Side-chain choices for a minibinder against a rubrerythrin-domain protein

An arginine projects from a helix of the target, a rubrerythrin diiron-binding domain-containing protein, in a site that mixes charged side chains with a small serine and alanine. An 87-residue minibinder is modelled against this surface. No experiment stands behind the structures or binding outcomes given here; all are computed predictions.

Target sequence: MSHKLNMVNHEMIQEKIGEAIGLEMAAQNAVETLNSRGLLEKEQVEKLSKMKDEAGKQEDEMKELVEELTESDGFDSSKIEEKADETAEKVSQMMDTYLGEDPDTQEALEFLCLAEGGEVTHYEVLNSVAKEVKNKKFGTRVRSILAEEKRHLNLCTKLAKQNATSA

Starting binder sequence: SEMPLHEFLDRLRDAESVEEVTSVVERFSLWMKYDNEEIETDEDVYTVADVAIIHTRGALEQNGGSKEEIDAALKIIEDVKQARLNA

Modelled complex:
Amino acid sequence: MSHKLNMVNHEMIQEKIGEAIGLEMAAQNAVETLNSRGLLEKEQVEKLSKMKDEAGKQEDEMKELVEELTESDGFDSSKIEEKADETAEKVSQMMDTYLGEDPDTQEALEFLCLAEGGEVTHYEVLNSVAKEVKNKKFGTRVRSILAEEKRHLNLCTKLAKQNATSA
Amino acid sequence: SEMPLHEFLDRLRDAESVEEVTSVVERFSLWMKYDNEEIETDEDVYTVADVAIIHTRGALEQNGGSKEEIDAALKIIEDVKQARLNA
């Protein structure tokens, strides 16, 4: 019973860790892509560049944690990395589909709101299963990143609201 | 007064003044002082304190906190951390 439950939770948690890393990679790529396409105004770029840098630190923090989890909880770092790359690619495709052929700044900012909302939800789910991971650092770091993702969602929401009222 | 890590982080995010951040930090330091489900070992103390320091600095910077105000708030966390590690 407990043996079977541990194996099921273990694989699911492993996949969600990879997805979290992939979402951090995708957030960085989204900010870069939207900026390179001229869809963000100068002040928006400045604030979103800080968010992008924080996502890079979150990616690095999670990757470092994976190395510890491999030893403490037996997670497979190669599978995590594969899932991360797969997730980042899927989100890039979702962005292209959402924006379509002739997006404007409002649509770009609203896509970032959707992406950050998804990250908040993803880390909420990951936090709900964090106690299944032996290494307590995992739960504490997931809660820290979740708090940062809520700040990122608030930033994107604020930028989208400001842009809507100035346009 | 109980303020576990997740509630602390939520309140820091929502804080709208240096005074509000400082009050939240003071309450959190009381929670950090004792063993609980999240803090049982020295490693837990290091990890929780590190997270608290990072988010406290960010919240004070967002609210226009001076270097002195930031240093004072971080000292509250550092003092409790050291007290736990030296106990």
């Amino acid at each position: 019973m407990s043996h079977k439950l541990n194996m099921v939770n273990h694989e699911m948690i492993q996949e969600k860790i990879g997805e979290a890393i992939g979402l951090e990679m995708a957030a960085q790529n989204a900010v870069e892509t939207l900026n390179s396409r001229g869809l963000l105004e100068k002040e928006q770029v400045e604030k979103l560049s800080k968010m992008k840098d924080e996502a890079g630190k979150q990616e690095d923090e999670m990757k470092e944690l994976v190395e510890e989890l491999t030893e403490s909880d037996g997670f497979d770092s190669s599978k995590i990395e594969e899932k991360a790359d797969e997730t980042a690619e899927k989100v890039s495709q979702m962005m292209d589909t959402y924006l379509g052929e002739d997006p404007d700044t409002q649509e770009a900012l609203e896509f970032l709101c959707l992406a950050e909302g998804g990250e908040v939800t993803h880390y909420e789910v990951l936090n709900s299963v964090a106690k299944e991971v032996k290494n307590k650092k995992f739960g504490t770091r997931v809660r820290s990143i979740l708090a940062e993702e809520k700040r990122h969602l608030n930033l994107c929401t604020k930028l989208a609201k400001q842009n809507a009222t100035s346009a | 007064s109980e303020m576990p890590l997740h509630e602390f982080l939520d309140r820091l995010r929502d804080a709208e003044s240096v005074e509000e951040v400082t009050s939240v930090v003071e309450r959190f330091s009381l929670w950090m002082k004792y063993d609980n489900e999240e803090i049982e070992t020295d490693e837990d103390v290091y990890t929780v304190a590190d997270v608290a320091i990072i988010h406290t600095r960010g919240a004070l910077e967002q609210n226009g906190g001076s270097k002195e105000e930031i240093d004072a708030a971080l000292k509250i966390i550092e003092d409790v951390k050291q007290a736990r590690l030296n106990a």

Each round makes one edit to the working design, the best binder so far, and is judged against it.

1. Would Ile54 to Lys, in the binder's third helix, be worth keeping? Yes, predicted binding improves. Isoleucine only grazes target Glu148, whereas lysine forms a salt bridge with it, and binder His6 also settles against target Arg143. Giving the glutamate an oppositely charged partner probably explains the gain. Lys54 joins the working design.

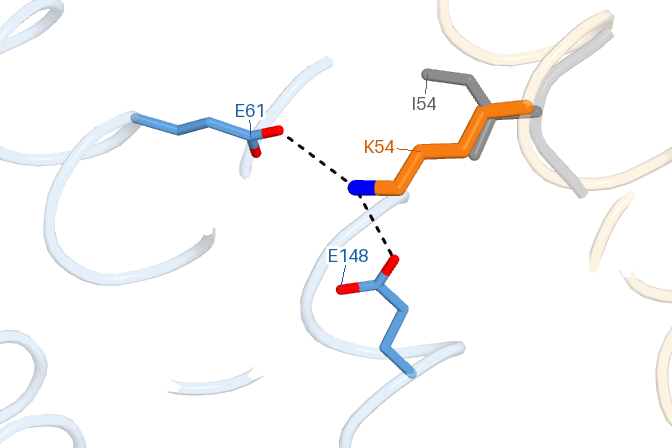
Ile54 to Lys near target Glu61 and Glu148, with the old side chain gray, the new one orange and target residues blue. Dashes in these pictures mark polar contacts in a single prediction; the description keeps to bonds found in a majority of the models.

2. Would Glu40 to Gly, in a binder loop, strengthen the grip on the target? No, the predicted grip is far weaker. Glutamate makes a salt bridge with target Lys136, while the glycine variant cannot be placed reliably on the target. Losing the charge and loosening the backbone may each contribute. Glu40 stays.

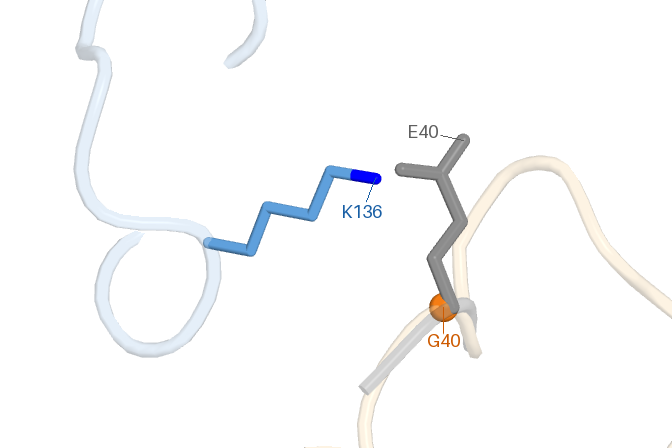
Glu40 to Gly, shown with target Lys136.

3. Would Leu9 to Ala, in the binder's first helix, disrupt binding? Yes, severe disruption is predicted. Leucine rests against target Arg143 and Ala147, and with alanine no dependable binding arrangement emerges. A lone methyl group is presumably too short to fill the space over the target's small alanine. Leu9 is retained.

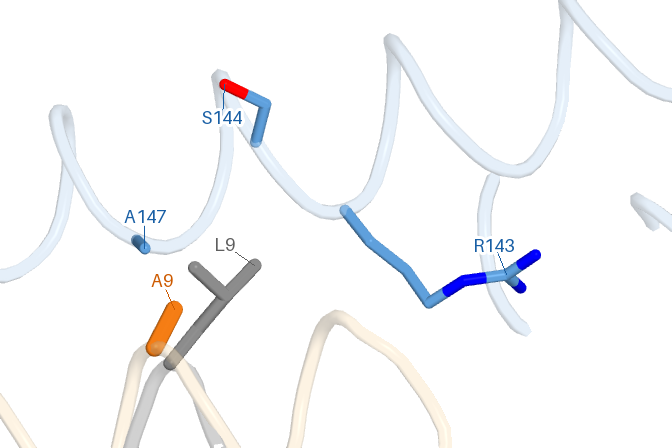
Leu9 to Ala, overlaid on the earlier design's pose, with target Arg143, Ser144 and Ala147.

4. How would Ser1 to Asp, at the binder's amino terminus, change engagement with the target? Modelled engagement is about the same. Neither residue keeps a lasting contact with the target, and the loss of binder His6's contact with target Arg143 has little apparent cost. The working design keeps Ser1.

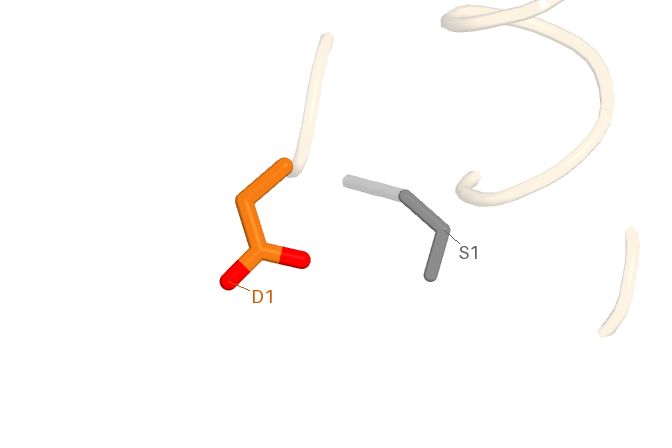
Ser1 to Asp, with no target residue near enough to draw.

5. Is Thr47 to Asp, in the binder's third helix, favourable or unfavourable? Favourable, by prediction. Threonine lies against target Thr140, while aspartate lies against target Lys137. Binder Leu5 gains contact with target Arg143, but binder Asp50 loses its salt bridge to target Arg141, and binder Glu43 and His55 stop pressing on target Lys137 and Glu148, respectively. An acid may suit this basic patch, although Asp47 forms no salt bridge and the mixed changes do not fully explain the gain. Asp47 is carried forward.

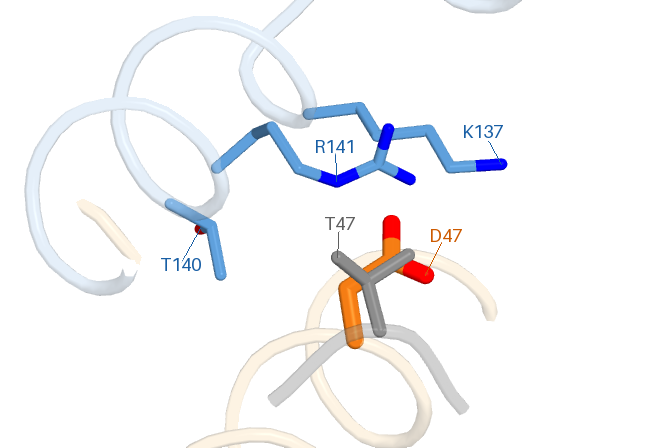
Thr47 to Asp among target Lys137, Thr140 and Arg141.

6. If Asp44 to Glu were adopted in the binder's third helix, would it be worth keeping? No, predicted binding declines. Either acid leans on target Lys136. The variant even adds a salt bridge from binder Lys54 to target Glu61 and contact between binder His55 and target Glu148, so the contacts do not account for the decline. Asp44 stays.

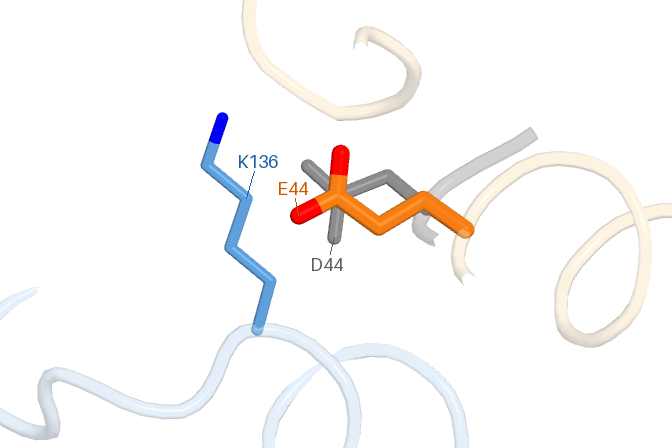
Asp44 to Glu beside target Lys136.

7. Would Arg57 to Lys, further along the same helix, tighten the binder's hold? No, computed binding stays roughly where it was. Neither side chain consistently reaches the target, though binder His55 gains contact with target Glu148. A swap that preserves charge outside the interface plausibly matters little. Arg57 remains.

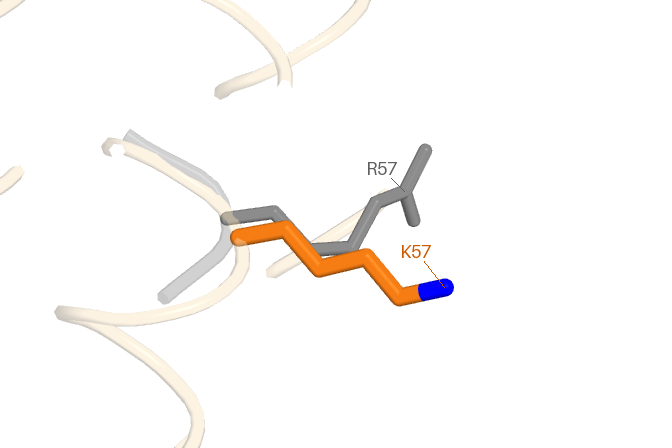
Arg57 to Lys, with no target residue in drawing range.

8. Would Lys54 to Tyr, in the binder's third helix, disrupt binding? Yes, binding is predicted to suffer. Tyrosine lies against target Glu148 and hydrogen-bonds to it, but lysine's salt bridge is gone. Since lysine outperforms both isoleucine and tyrosine, positive charge seems more useful here than bulk or a neutral hydrogen bond. Lys54 is kept.

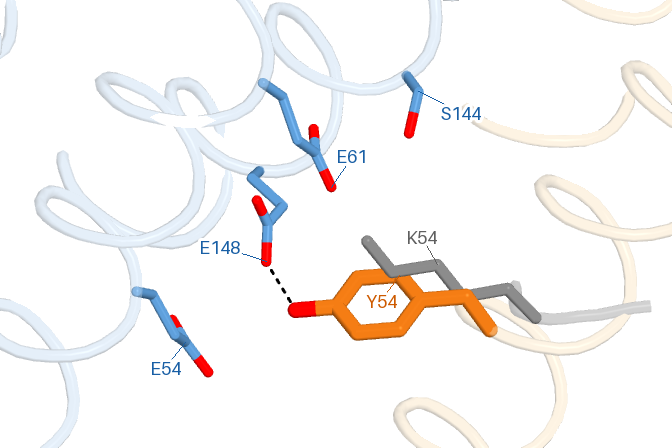
Binder Lys54 to Tyr, with the target's Glu54, Glu61, Ser144 and Glu148.

9. How would Arg13 to Asn, in the binder's first helix, alter engagement? It strengthens predicted engagement. Arginine presses against target Lys150, bringing like charges together. Asparagine instead hydrogen-bonds to the backbone of target Ala147 and to target Arg151, against which it also rests. Binder Lys54 gains a salt bridge with target Glu61 as well. Relief from repulsion and the new polar bonds probably both help. Asn13 enters the working design.

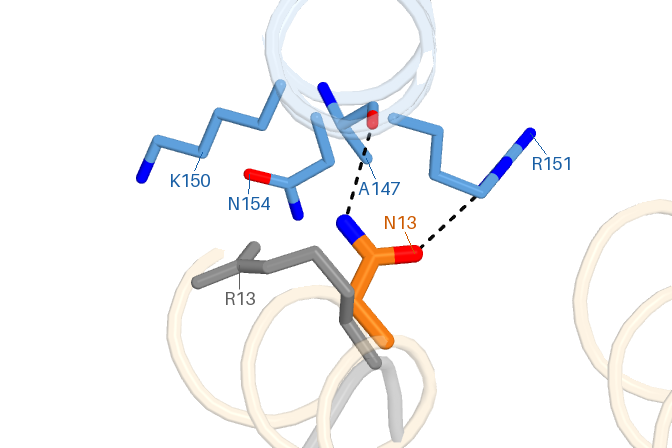
Arg13 to Asn, with target Ala147, Lys150, Arg151 and Asn154.

10. Is His55 to Ile, in the binder's third helix, favourable or unfavourable? Strongly unfavourable, as modelled. Histidine hydrogen-bonds to the backbone and side chain of target Ser144 and to target Arg151, while nestling against Ser144 and Glu148. The isoleucine variant has no trustworthy placement on the target, perhaps because a hydrocarbon side chain cannot sustain that polar network. His55 stays.

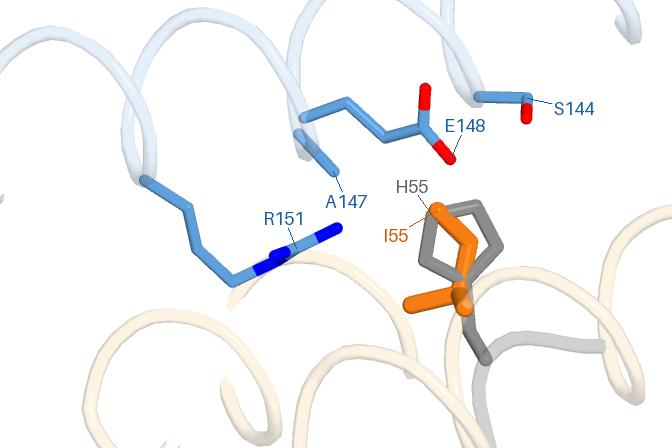
His55 to Ile, with target Ser144, Ala147, Glu148 and Arg151.

11. Would Asn13 to Phe, in the binder's first helix, be worth adopting? No, predicted binding falls. The ring touches target Lys150, Arg151 and Asn154 but gives up asparagine's hydrogen bonds to target Ala147 and Arg151. Binder Lys54 also loses its salt bridge to target Glu61. Well-placed hydrogen bonds appear to count for more here than broad surface contact. Asn13 is retained.

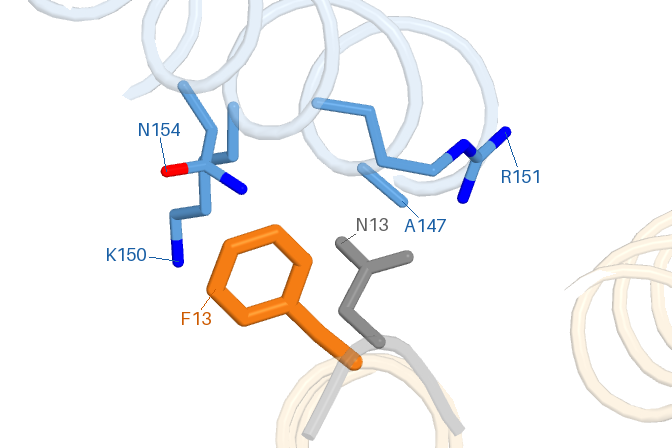
Asn13 to Phe near target Ala147, Lys150, Arg151 and Asn154.

12. Would His55 to Lys, in the third helix, strengthen the binder's grip? No, the computed grip weakens greatly. Lysine forms a salt bridge with target Glu148 but loses histidine's hydrogen bonds to target Ser144 and Arg151. Binder Lys54 loses its own bridge to Glu148, and binder Asn13 its hydrogen bond to Arg151. The adjacent lysines may compete for one partner. Taken with isoleucine, this suggests that histidine's shape and bonding pattern are hard to replace. His55 remains.

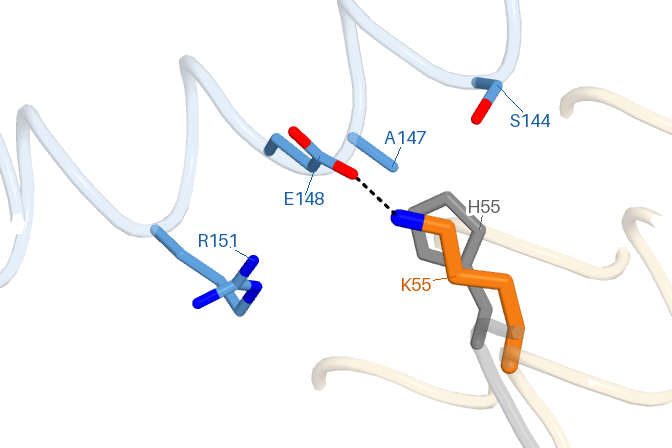
His55 to Lys near target Ser144, Ala147, Glu148 and Arg151.

13. Would Leu9 to Met, in the binder's first helix, disturb binding? Yes, predicted binding is weaker. Methionine still meets target Ala147 but trades leucine's contact with target Arg143 for one with Ser144. Both side chains are hydrophobic, so branched leucine probably fits this surface better than a flexible, unbranched chain. Leu9 stays.

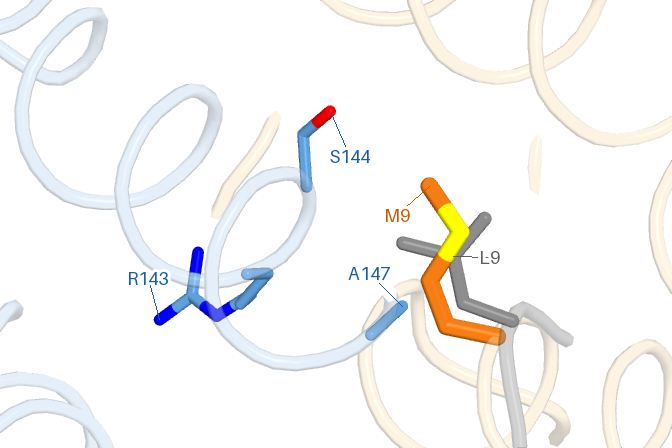
Leu9 to Met, with target Arg143, Ser144 and Ala147.

14. How would Leu9 to Gln, at the same binder position, change engagement? It sharply weakens modelled engagement. Leucine covers target Arg143 and Ala147, whereas the glutamine variant's placement is too uncertain to assign contacts. Burying a polar amide here is probably costly. With alanine and methionine, this points to a need for nonpolar bulk of a particular shape. Leu9 is kept.

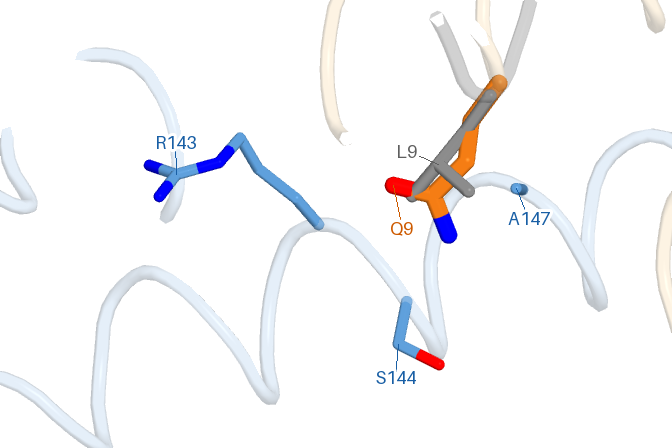
Leu9 to Gln beside target Arg143, Ser144 and Ala147.

15. Is Glu43 to Asp, in the binder's third helix, favourable or unfavourable? Neither; the prediction looks neutral. Glutamate forms a salt bridge with target Lys137 but sits near the like charge of target Glu68. The shorter aspartate engages neither steadily, so lost attraction and lost repulsion may cancel. Binder Lys54 also lets go of target Glu61. The working design keeps Glu43.

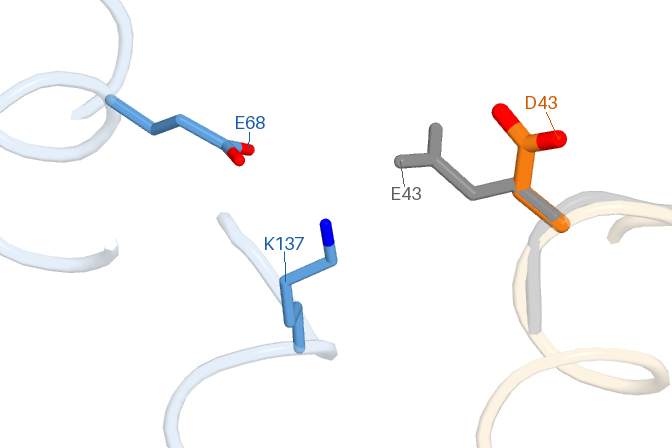
Glu43 to Asp, with target Glu68 and Lys137.

16. Would Met3 to Asp, in the binder's opening loop, be worth keeping? Yes, binding is predicted to improve. Methionine has no stable target contact, while aspartate hydrogen-bonds to target Asn127 and lies against target Arg143 in a salt bridge. Binder His6 gains a hydrogen bond to target Lys150, and binder Glu40 and Asp44 go from simply touching target Lys136 to forming salt bridges with it. Anchoring the loop may help seat the wider interface. Asp3 is adopted.

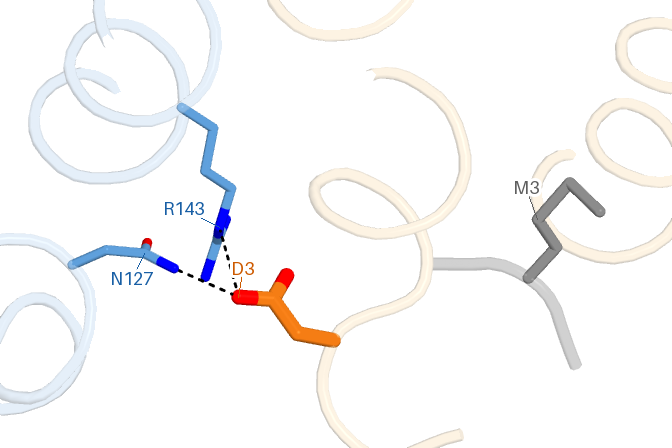
Met3 to Asp, with the old binder overlaid on the new pose, near target Asn127 and Arg143.

The best design overall combines Ile54 to Lys, Thr47 to Asp, Arg13 to Asn and Met3 to Asp. It is predicted to bind far better than the start, and its interface is modelled with confidence.

Final binder sequence: SEDPLHEFLDRLNDAESVEEVTSVVERFSLWMKYDNEEIETDEDVYDVADVAIKHTRGALEQNGGSKEEIDAALKIIEDVKQARLNA

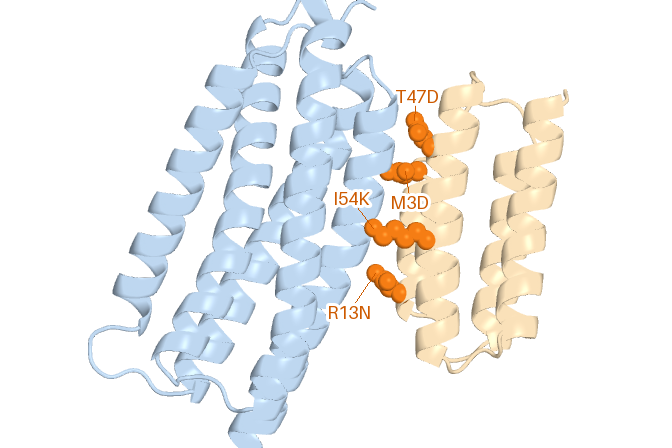
The whole final complex, with the target pale blue, the binder pale orange and side chains that differ from the start as orange spheres.

The predictions favour a binder centred on Leu9 and His55: a branched hydrophobic side chain over target Arg143 and Ala147, and a histidine hydrogen-bonded to target Ser144 and Arg151. Every replacement tried at either position weakens predicted binding, usually by a large margin.

Around that centre, they favour complementary charge. The binder's Glu40, Asp44 and Asp47 face target Lys136 and Lys137, its Asp3 pairs with target Arg143, and its Lys54 meets target Glu61 and Glu148. At binder position 13, beside target Lys150 and Arg151, the preference is for a compact, neutral residue that makes hydrogen bonds.

The same predictions argue against glycine at binder position 40, a longer acid at 44, an uncharged residue at 54, and arginine or phenylalanine at 13. The swaps tried at binder positions 1, 43 and 57 make little computed difference.